# Mutating a nanobody against a NifU N-terminal domain

The target is the NIF system FeS cluster assembly NifU N-terminal domain-containing protein of an Acidobacteriota bacterium.

Target sequence: MNQYSETFLDHYRRPRNLGDLVDSDAVAIVHNEICGDVLRVAIAVEPDTEAERRRIIAIRFKAYGCAATIAVASVISEMVVGTRVADIDRIDDDDVVAALDGLPAGRIHAVVLGRAALREAIAQLS

Starting nanobody, numbered sequentially along the chain: EVQLQASGGGFVQPGGSLRLSCAASGSTSLPDVVGWFRQAPGKEREFVSAIFTDPTEYSYYADSVKGRFTISRDNSKNTVYLQMNSLRAEDTATYYCAPRGPGFDPEDYEYWGQGTQVTVSS

Predicted starting complex, target first:
């Protein structure tokens, strides 16, 4: 894995927010049908009468796949805590890649999978 | 370290059925996710199916086997099963089972073992 940054390797070796979330508000599972990578994301949000104004207060994930899937899930989990549900799509693919200090182009599928898991979990909050 | 062994392959006619087994060795528990993969001669290894071994039992399939194959598990036997129905000639391959997750790099061949041969021919 000589092609990965030190930031990527840190997220791969010491993933943040790994595990289950007790009393989560939503759980989503997404997978890549070609390679078989799978990502489970659980989120909790602050109570608010305006659904779109709720902030993510906790996130946990389990990632089962290549190193990029794990590292991407880790960095996304850090980026979204404290973010309003309505603002999640302001974090784009380039933001995730930058937060990892680069990612090989052949690994962008991991970013797609990680953002899909988050969007699916948010969609279940309604 | 978890070691998984695939078994149950054989010869079958088109339209037939086989059940493959993937067992964890010794007293070890199944890993969180177990995947089935297959490789035909001259082709790249491809994903077939996977299952979470927790109580949710979430399972998923490659499009080419969806509706024909069913993955399941029996935690009391530390075993995952792949029930293959309506078999076709293109299902002929060596089938492997492997753990999925951190520390299980799919490019590390020690996880793949010997596999079990499935041959579908008339």
């Amino acid at each position: 894995m000589n092609q990965y940054s030190e930031t990527f390797l840190d997220h791969y070796r010491r993933p943040r927010n790994l595990g289950d979330l007790v009393d989560s508000d939503a759980v989503a599972i997404v997978h890549n049908e070609i390679c078989g990578d799978v990502l489970r994301v659980a989120i909790a949000v602050e109570p608010d009468t305006e659904a779109e104004r709720r902030r993510i207060i906790a996130i946990r994930f389990k990632a089962y796949g290549c190193a990029a899937t794990i590292a991407v899930a880790s960095v996304i989990s850090e980026m979204v805590v404290g973010t309003r549900v309505a603002d999640i799509d302001r974090i784009d693919d380039d933001d995730v890649v930058a937060a990892l200090d680069g990612l090989p182009a052949g690994r962008i599928h991991a970013v797609v999978l990680g953002r899909a898991a988050l969007r699916e979990a948010i969609a279940q909050l309604s | 370290e978890v070691q998984l062994q695939a078994s149950g392959g054989g010869f079958v006619q088109p339209g037939g059925s086989l059940r493959l087994s993937c067992a964890a060795s010794g007293s070890t528990s199944l890993p969180d996710v177990v995947g089935w993969f297959r490789q035909a001669p001259g082709k790249e290894r491809e994903f077939v199916s996977a299952i979470f071994t927790d109580p949710t039992e979430y399972s998923y399939y490659a499009d080419s086997v969806k509706g024909r194959f069913t993955i399941s598990r029996d935690n009391s036997k530390n075993t995952v099963y792949l029930q293959m129905n309506s078999l076709r000639a293109e299902d002929t391959a060596t089938y492997y089972c492997a753990p999925r997750g951190p520390g299980f790099d799919p490019e590390d061949y020690e996880y793949w073992g010997q596999g079990t041969q499935v041959t579908v021919s008339s």

Every structure and binding outcome here is a computational prediction, not a measurement.

## Step 1: p.Asp54Arg

Is it true that p.Asp54Arg would impair recognition of the target? Yes, the predicted impairment is severe.

In the starting design, our first baseline, Asp54 in CDR2 forms a salt bridge with the target's Arg40. With arginine, no reliable pose emerges, plausibly because attraction becomes repulsion between positive charges.

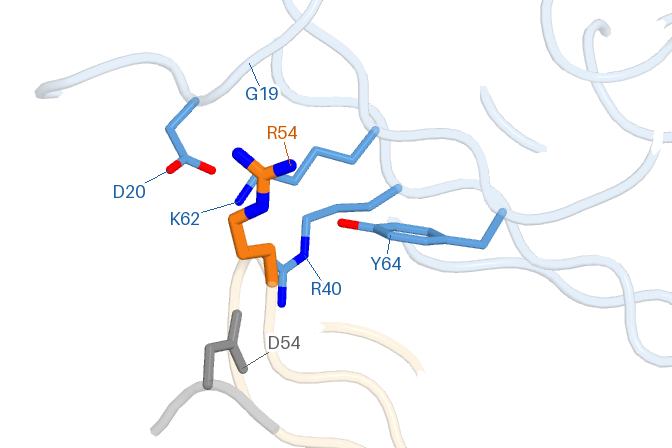
p.Asp54Arg laid onto the baseline pose, with the old side chain gray, the new one orange and target residues, including Arg40, blue. Only one of the repeated predictions is pictured each time, with dashes for its possible hydrogen bonds; the text follows the consensus of the predictions, so the two can differ.

## Step 2: p.Asp32Gln/p.Val33Ala/p.Phe52Lys/p.Arg100His

After these four mutations, how well does the nanobody bind? Probably far less well than before.

All four original residues touch the target's Tyr64. Asp32 in CDR1 also hydrogen-bonds to it, Phe52 in CDR2 rests on target Val38 and Arg40, and Arg100 in CDR3 pairs with target Asp37. The variant has no dependable pose. Lysine beside Arg40 could be costly, but no single mutation can be blamed.

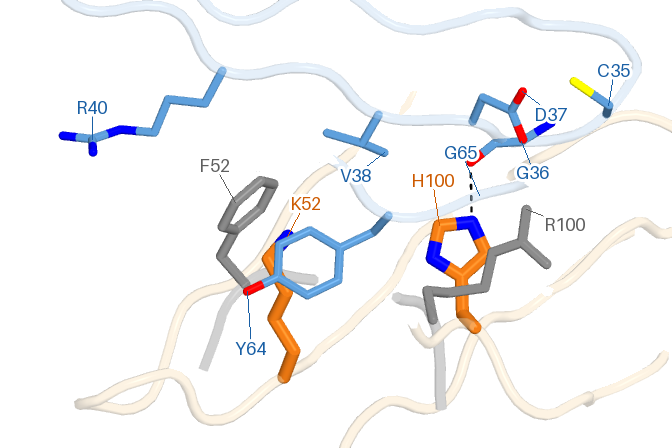
p.Arg100His and p.Phe52Lys near target Asp37, Val38, Arg40 and Tyr64.

## Step 3: p.Tyr58Gly

Does p.Tyr58Gly enhance binding? No, it is predicted to reduce binding sharply.

Tyr58 in CDR2 lies against the target's Ile29 and hydrogen-bonds to its His31. Glycine has no side chain for either job, which may explain why the nanobody cannot be placed with confidence.

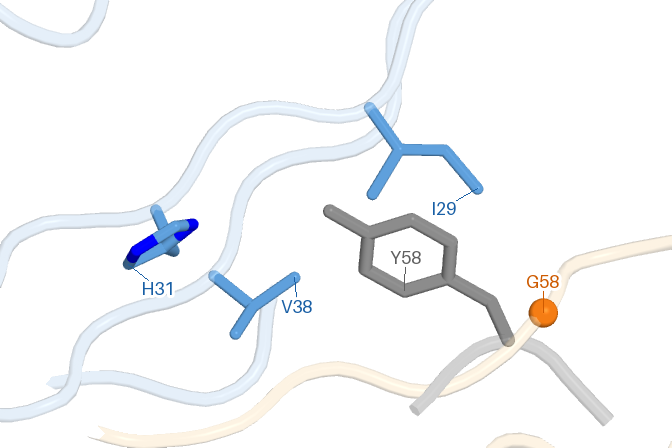
p.Tyr58Gly beside target Ile29, His31 and Val38.

## Step 4: p.Glu110Asp

With p.Glu110Asp, does the nanobody become less sticky toward the target? No, it is expected to become stickier.

This CDR3 mutation shortens the side chain and keeps its charge. Neither residue touches the target consistently, so contacts do not explain the gain. The variant becomes the baseline.

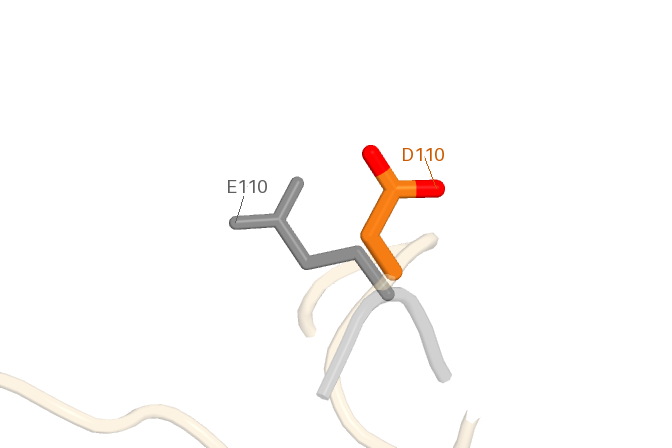
p.Glu110Asp, with no target residue close enough to draw.

## Step 5: p.Val33Ile

Would p.Val33Ile impair recognition? Yes, modelled recognition suffers.

Val33 in CDR1 sits against the target's Tyr64. Isoleucine also reaches target Lys62 and Ala63, but the pose shifts. The nanobody's Phe37 gains contact with Tyr64 while its Asp32 and Phe52 lose theirs, and Phe52 meets Lys62. Its Phe47 leaves target Cys35, and its Asp54 approaches the like-charged target Asp20. The site seems too snug for extra bulk, so valine stays.

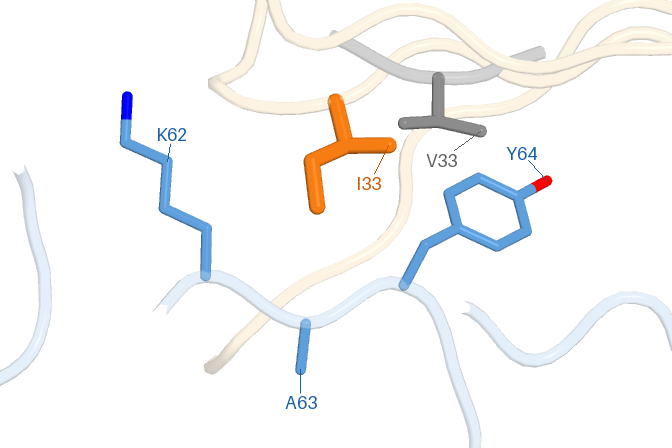
p.Val33Ile against target Lys62, Ala63 and Tyr64.

## Step 6: p.Asp32Val/p.Arg100Leu/p.Phe104Tyr/p.Pro106Tyr

How well does the nanobody bind after this set of mutations? Probably better than before.

Val32 keeps the contact that aspartate makes with the target's Tyr64. Leu100 lies against the same ring, giving up arginine's salt bridge to target Asp37. Further along CDR3, neither Phe104 nor Pro106 has a lasting contact. Now Tyr104 grazes target Gly65, while Tyr106 hydrogen-bonds to Asp37 and rests on target Gly65 and Cys66.

Nonpolar packing around an aromatic ring and a wider CDR3 footprint could both help, but the credit cannot be divided. All four mutations enter the baseline.

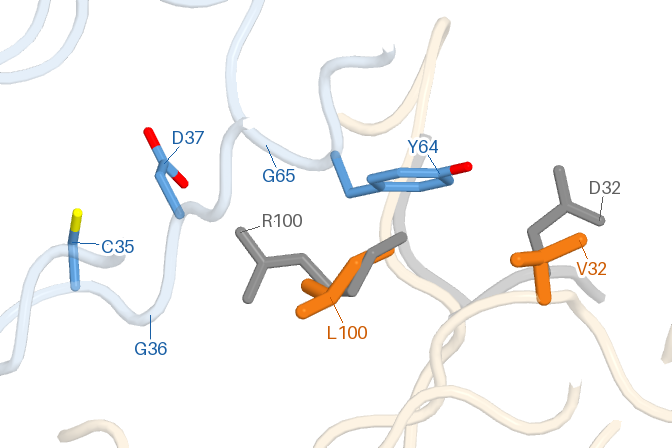
p.Arg100Leu and p.Asp32Val near target Asp37, Tyr64 and Gly65.

## Step 7: p.Val33Glu/p.Tyr58Glu/p.Tyr104Phe/p.Glu107Arg

Does this combination enhance binding? No, computed binding falls steeply.

No credible pose is found. Glutamates replace Val33, which touches target Tyr64, and Tyr58, which engages target Ile29 and His31. Tyr104, only skimming target Gly65, loses its hydroxyl. The nanobody's Glu107, salt-bridged to the target's Arg107, reverses charge. Burying acids and opposing like charges are both plausible penalties, though neither is isolated.

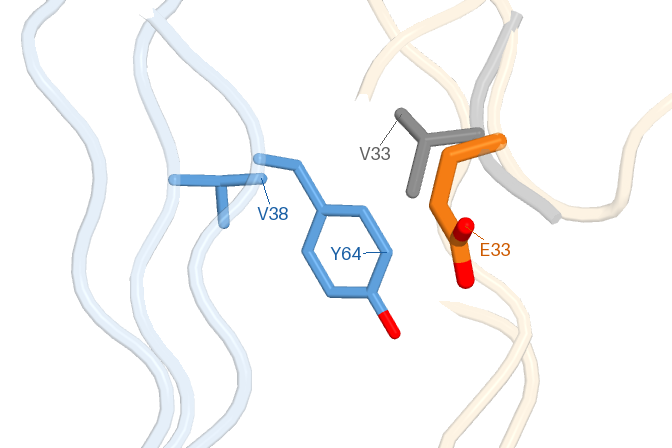
p.Val33Glu laid onto the baseline pose near target Val38 and Tyr64.

## Step 8: p.Pro55Gly

Does p.Pro55Gly make the nanobody less sticky? No, the prediction is that it becomes stickier.

Neither residue at this CDR2 position holds a contact with the target, but nearby Phe52 now reaches the target's Ile29. Exchanging rigid proline for flexible glycine may let the loop settle more closely. Gly55 joins the baseline.

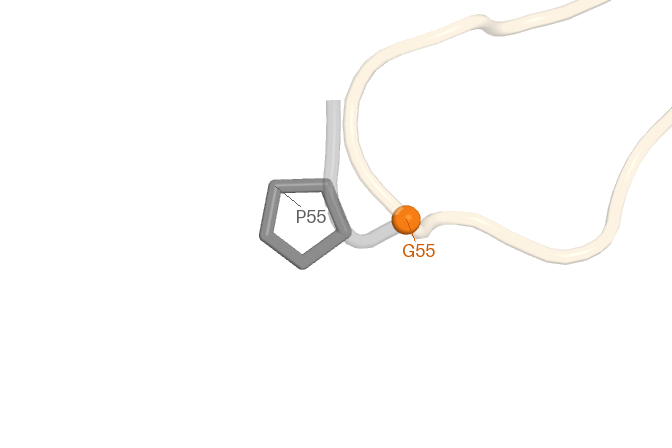
p.Pro55Gly, with no target residue within drawing range.

## Step 9: p.Tyr58Ser

Is it true that p.Tyr58Ser would impair recognition? Yes, and heavily, according to the prediction.

Tyr58 now packs against both Ile29 and His31 of the target, and still hydrogen-bonds to His31. Serine yields no trustworthy pose. It keeps a hydroxyl, but presumably lacks the ring's reach and surface.

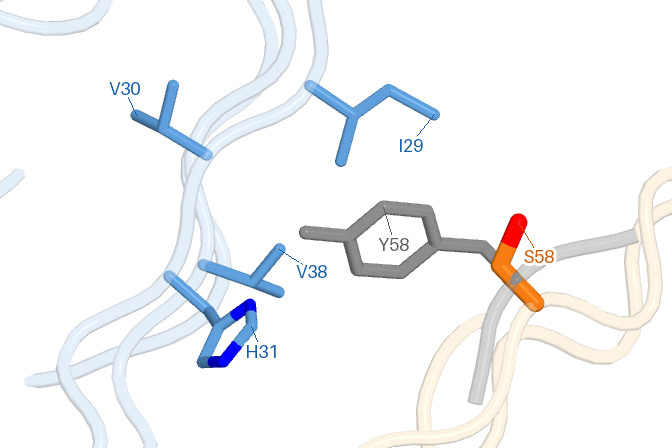
p.Tyr58Ser laid onto the baseline pose beside target Ile29 and His31.

## Step 10: p.Tyr58Leu

After p.Tyr58Leu, how well does the nanobody bind? Probably much less well.

Leucine still touches the target's His31, but loses tyrosine's hydrogen bond and its contact with target Ile29. The nanobody's Phe52 also leaves Ile29, and its Pro102 leaves target Tyr64, while its Phe47 gains target Glu33. Hydrophobic bulk alone appears insufficient.

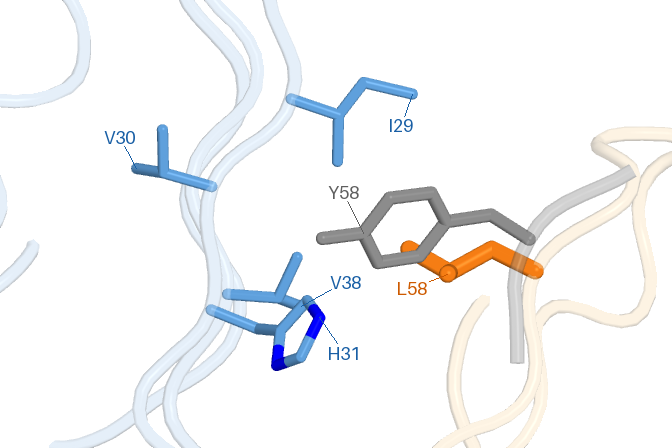
p.Tyr58Leu beside target Ile29, His31 and Val38.

## Step 11: p.Tyr58Asn

Does p.Tyr58Asn enhance binding? No, a large reduction is predicted.

Asparagine can form hydrogen bonds, yet the pose becomes uncertain. Together with glycine, serine and leucine, this suggests that target Ile29 and His31 call for tyrosine's combination of a broad ring and a polar tip. Tyr58 remains.

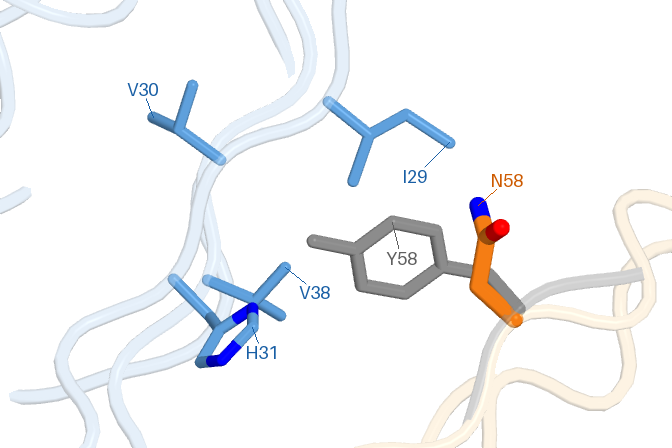
p.Tyr58Asn laid onto the baseline pose beside target Ile29 and His31.

## Step 12: p.Asp54Gln

With p.Asp54Gln, is the nanobody less sticky? Yes, it is modelled as less sticky.

The salt bridge to the target's Arg40 disappears, and glutamine finds no stable replacement contact. Charge pairing would explain both results at this position: removing the negative charge hurts, and reversing it hurts more. Asp54 stays.

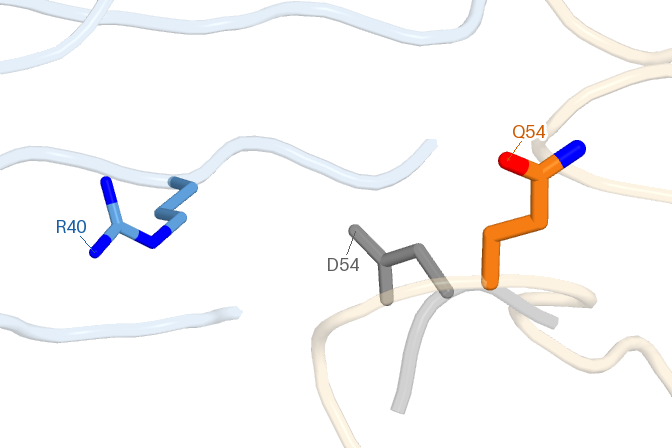
p.Asp54Gln near target Arg40.

## Step 13: p.Val32Glu/p.Leu100Arg/p.Tyr106Ile/p.Tyr109Pro

Would these mutations impair recognition? No, predicted recognition holds roughly steady.

Glu32 and Arg100 both preserve the baseline's packing on target Tyr64. Glu32 adds a hydrogen bond to it and a salt bridge to target Lys62. Arg100 pairs with target Asp37 and hydrogen-bonds to the backbone of target Gly36.

Meanwhile, Ile106 loses tyrosine's contact with target Gly65, and CDR3 position 109 has no steady contact either way. The nanobody's Pro102 leaves Tyr64, and its Glu107 loses the bridge to target Arg107. Gains and losses may cancel, and the baseline is unchanged.

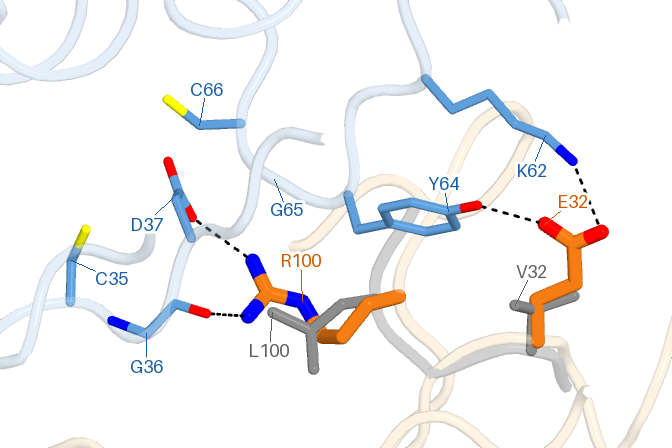
p.Leu100Arg and p.Val32Glu near target Gly36, Asp37, Lys62 and Tyr64.

## Step 14: p.Tyr106Leu

How well does the nanobody bind after p.Tyr106Leu? Probably about as well as before.

In the current baseline, Tyr106's only steady contact is with the target's Gly65, and leucine makes none. That contact therefore seems to contribute little. With no improvement, tyrosine is retained.

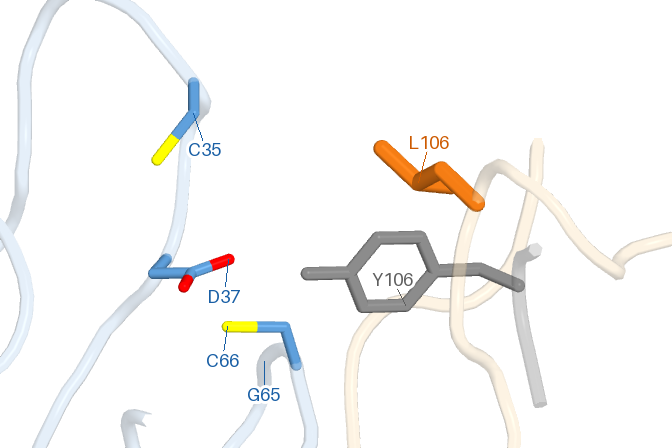
p.Tyr106Leu near target Cys35, Asp37, Gly65 and Cys66.

## Step 15: p.Gly101Ala

Does p.Gly101Ala enhance binding? No, computed binding is essentially unaltered.

Gly101 in CDR3 lightly brushes target Ala63, Tyr64 and Gly65, whereas alanine brushes only Gly65. The nanobody's Gly103 gains a backbone-to-backbone hydrogen bond with Gly65, and its Tyr106 reaches target Cys35, but its Glu107 loses the bridge to target Arg107. This looks like an even trade, and glycine stays.

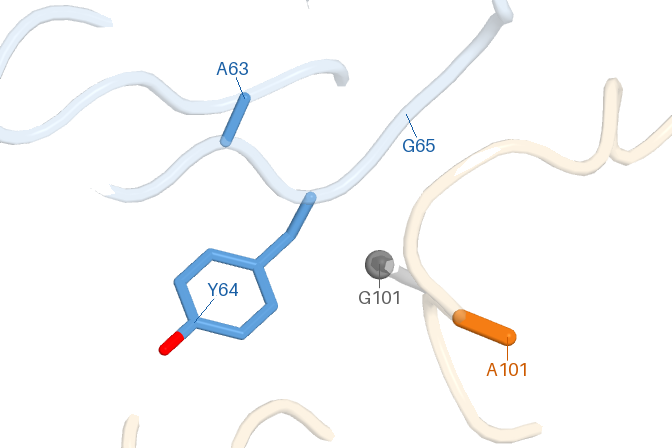
p.Gly101Ala beside target Ala63, Tyr64 and Gly65.

## Step 16: p.Gly101Met

Does p.Gly101Met leave the nanobody less sticky? No, it is expected to be about equally sticky.

Like alanine, methionine keeps only the faint touch on target Gly65, and the nanobody's Gly103 again bonds to that residue's backbone. The longer side chain apparently finds no pocket to fill. The baseline stands.

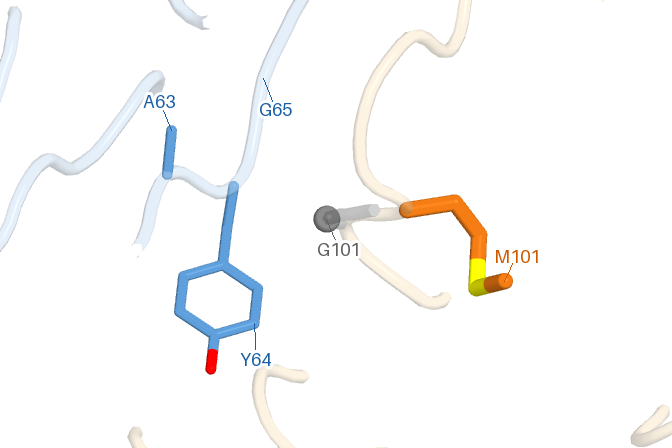
p.Gly101Met beside target Ala63, Tyr64 and Gly65.

## The resulting design

The best design carries p.Asp32Val/p.Pro55Gly/p.Arg100Leu/p.Phe104Tyr/p.Pro106Tyr/p.Glu110Asp. It is predicted to bind far better than the start, with a confidently modelled interface.

Final sequence: EVQLQASGGGFVQPGGSLRLSCAASGSTSLPVVVGWFRQAPGKEREFVSAIFTDGTEYSYYADSVKGRFTISRDNSKNTVYLQMNSLRAEDTATYYCAPLGPGYDYEDYDYWGQGTQVTVSS

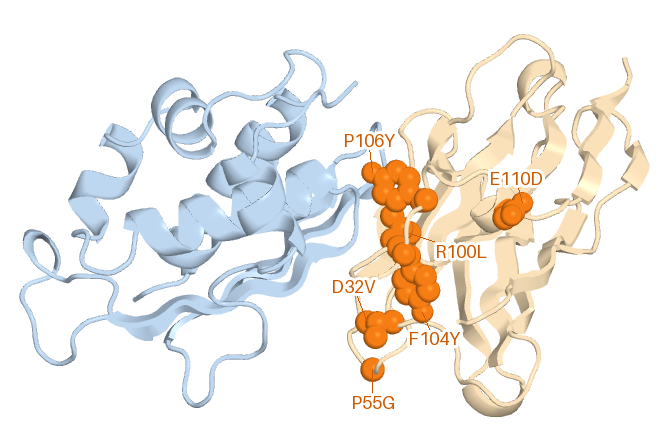
The final complex, with the target pale blue, the nanobody pale orange and side chains that differ from the start as orange spheres.

## What this target wants

The predictions most clearly favor two CDR2 residues: tyrosine at 58, to cover target Ile29 and His31 and hydrogen-bond to the latter, and an acid at 54, facing target Arg40. Nearby, the nanobody's Thr56 also bonds to Arg40, and glycine is preferred to proline at 55.

Around target Tyr64, the favored design places Val32, Val33, Phe52, Leu100 and Pro102. Position 33 prefers compact valine to isoleucine, while 32 and 100 can also accept charged residues that find partners.

The framework contributes too, though it is never mutated here. Phe47 covers target Cys35 and Gly36, Tyr60 lies on target His31, Gly36 and Val38, and Lys66 pairs with target Glu33. In CDR3, positions 101 and 106 tolerate the substitutions tried, and aspartate is favored at 110 for reasons the contacts do not reveal.

The predictions argue against small or aliphatic residues at 58, neutral or positive ones at 54, and extra bulk at 33. They also show that added contacts need not help when others are lost.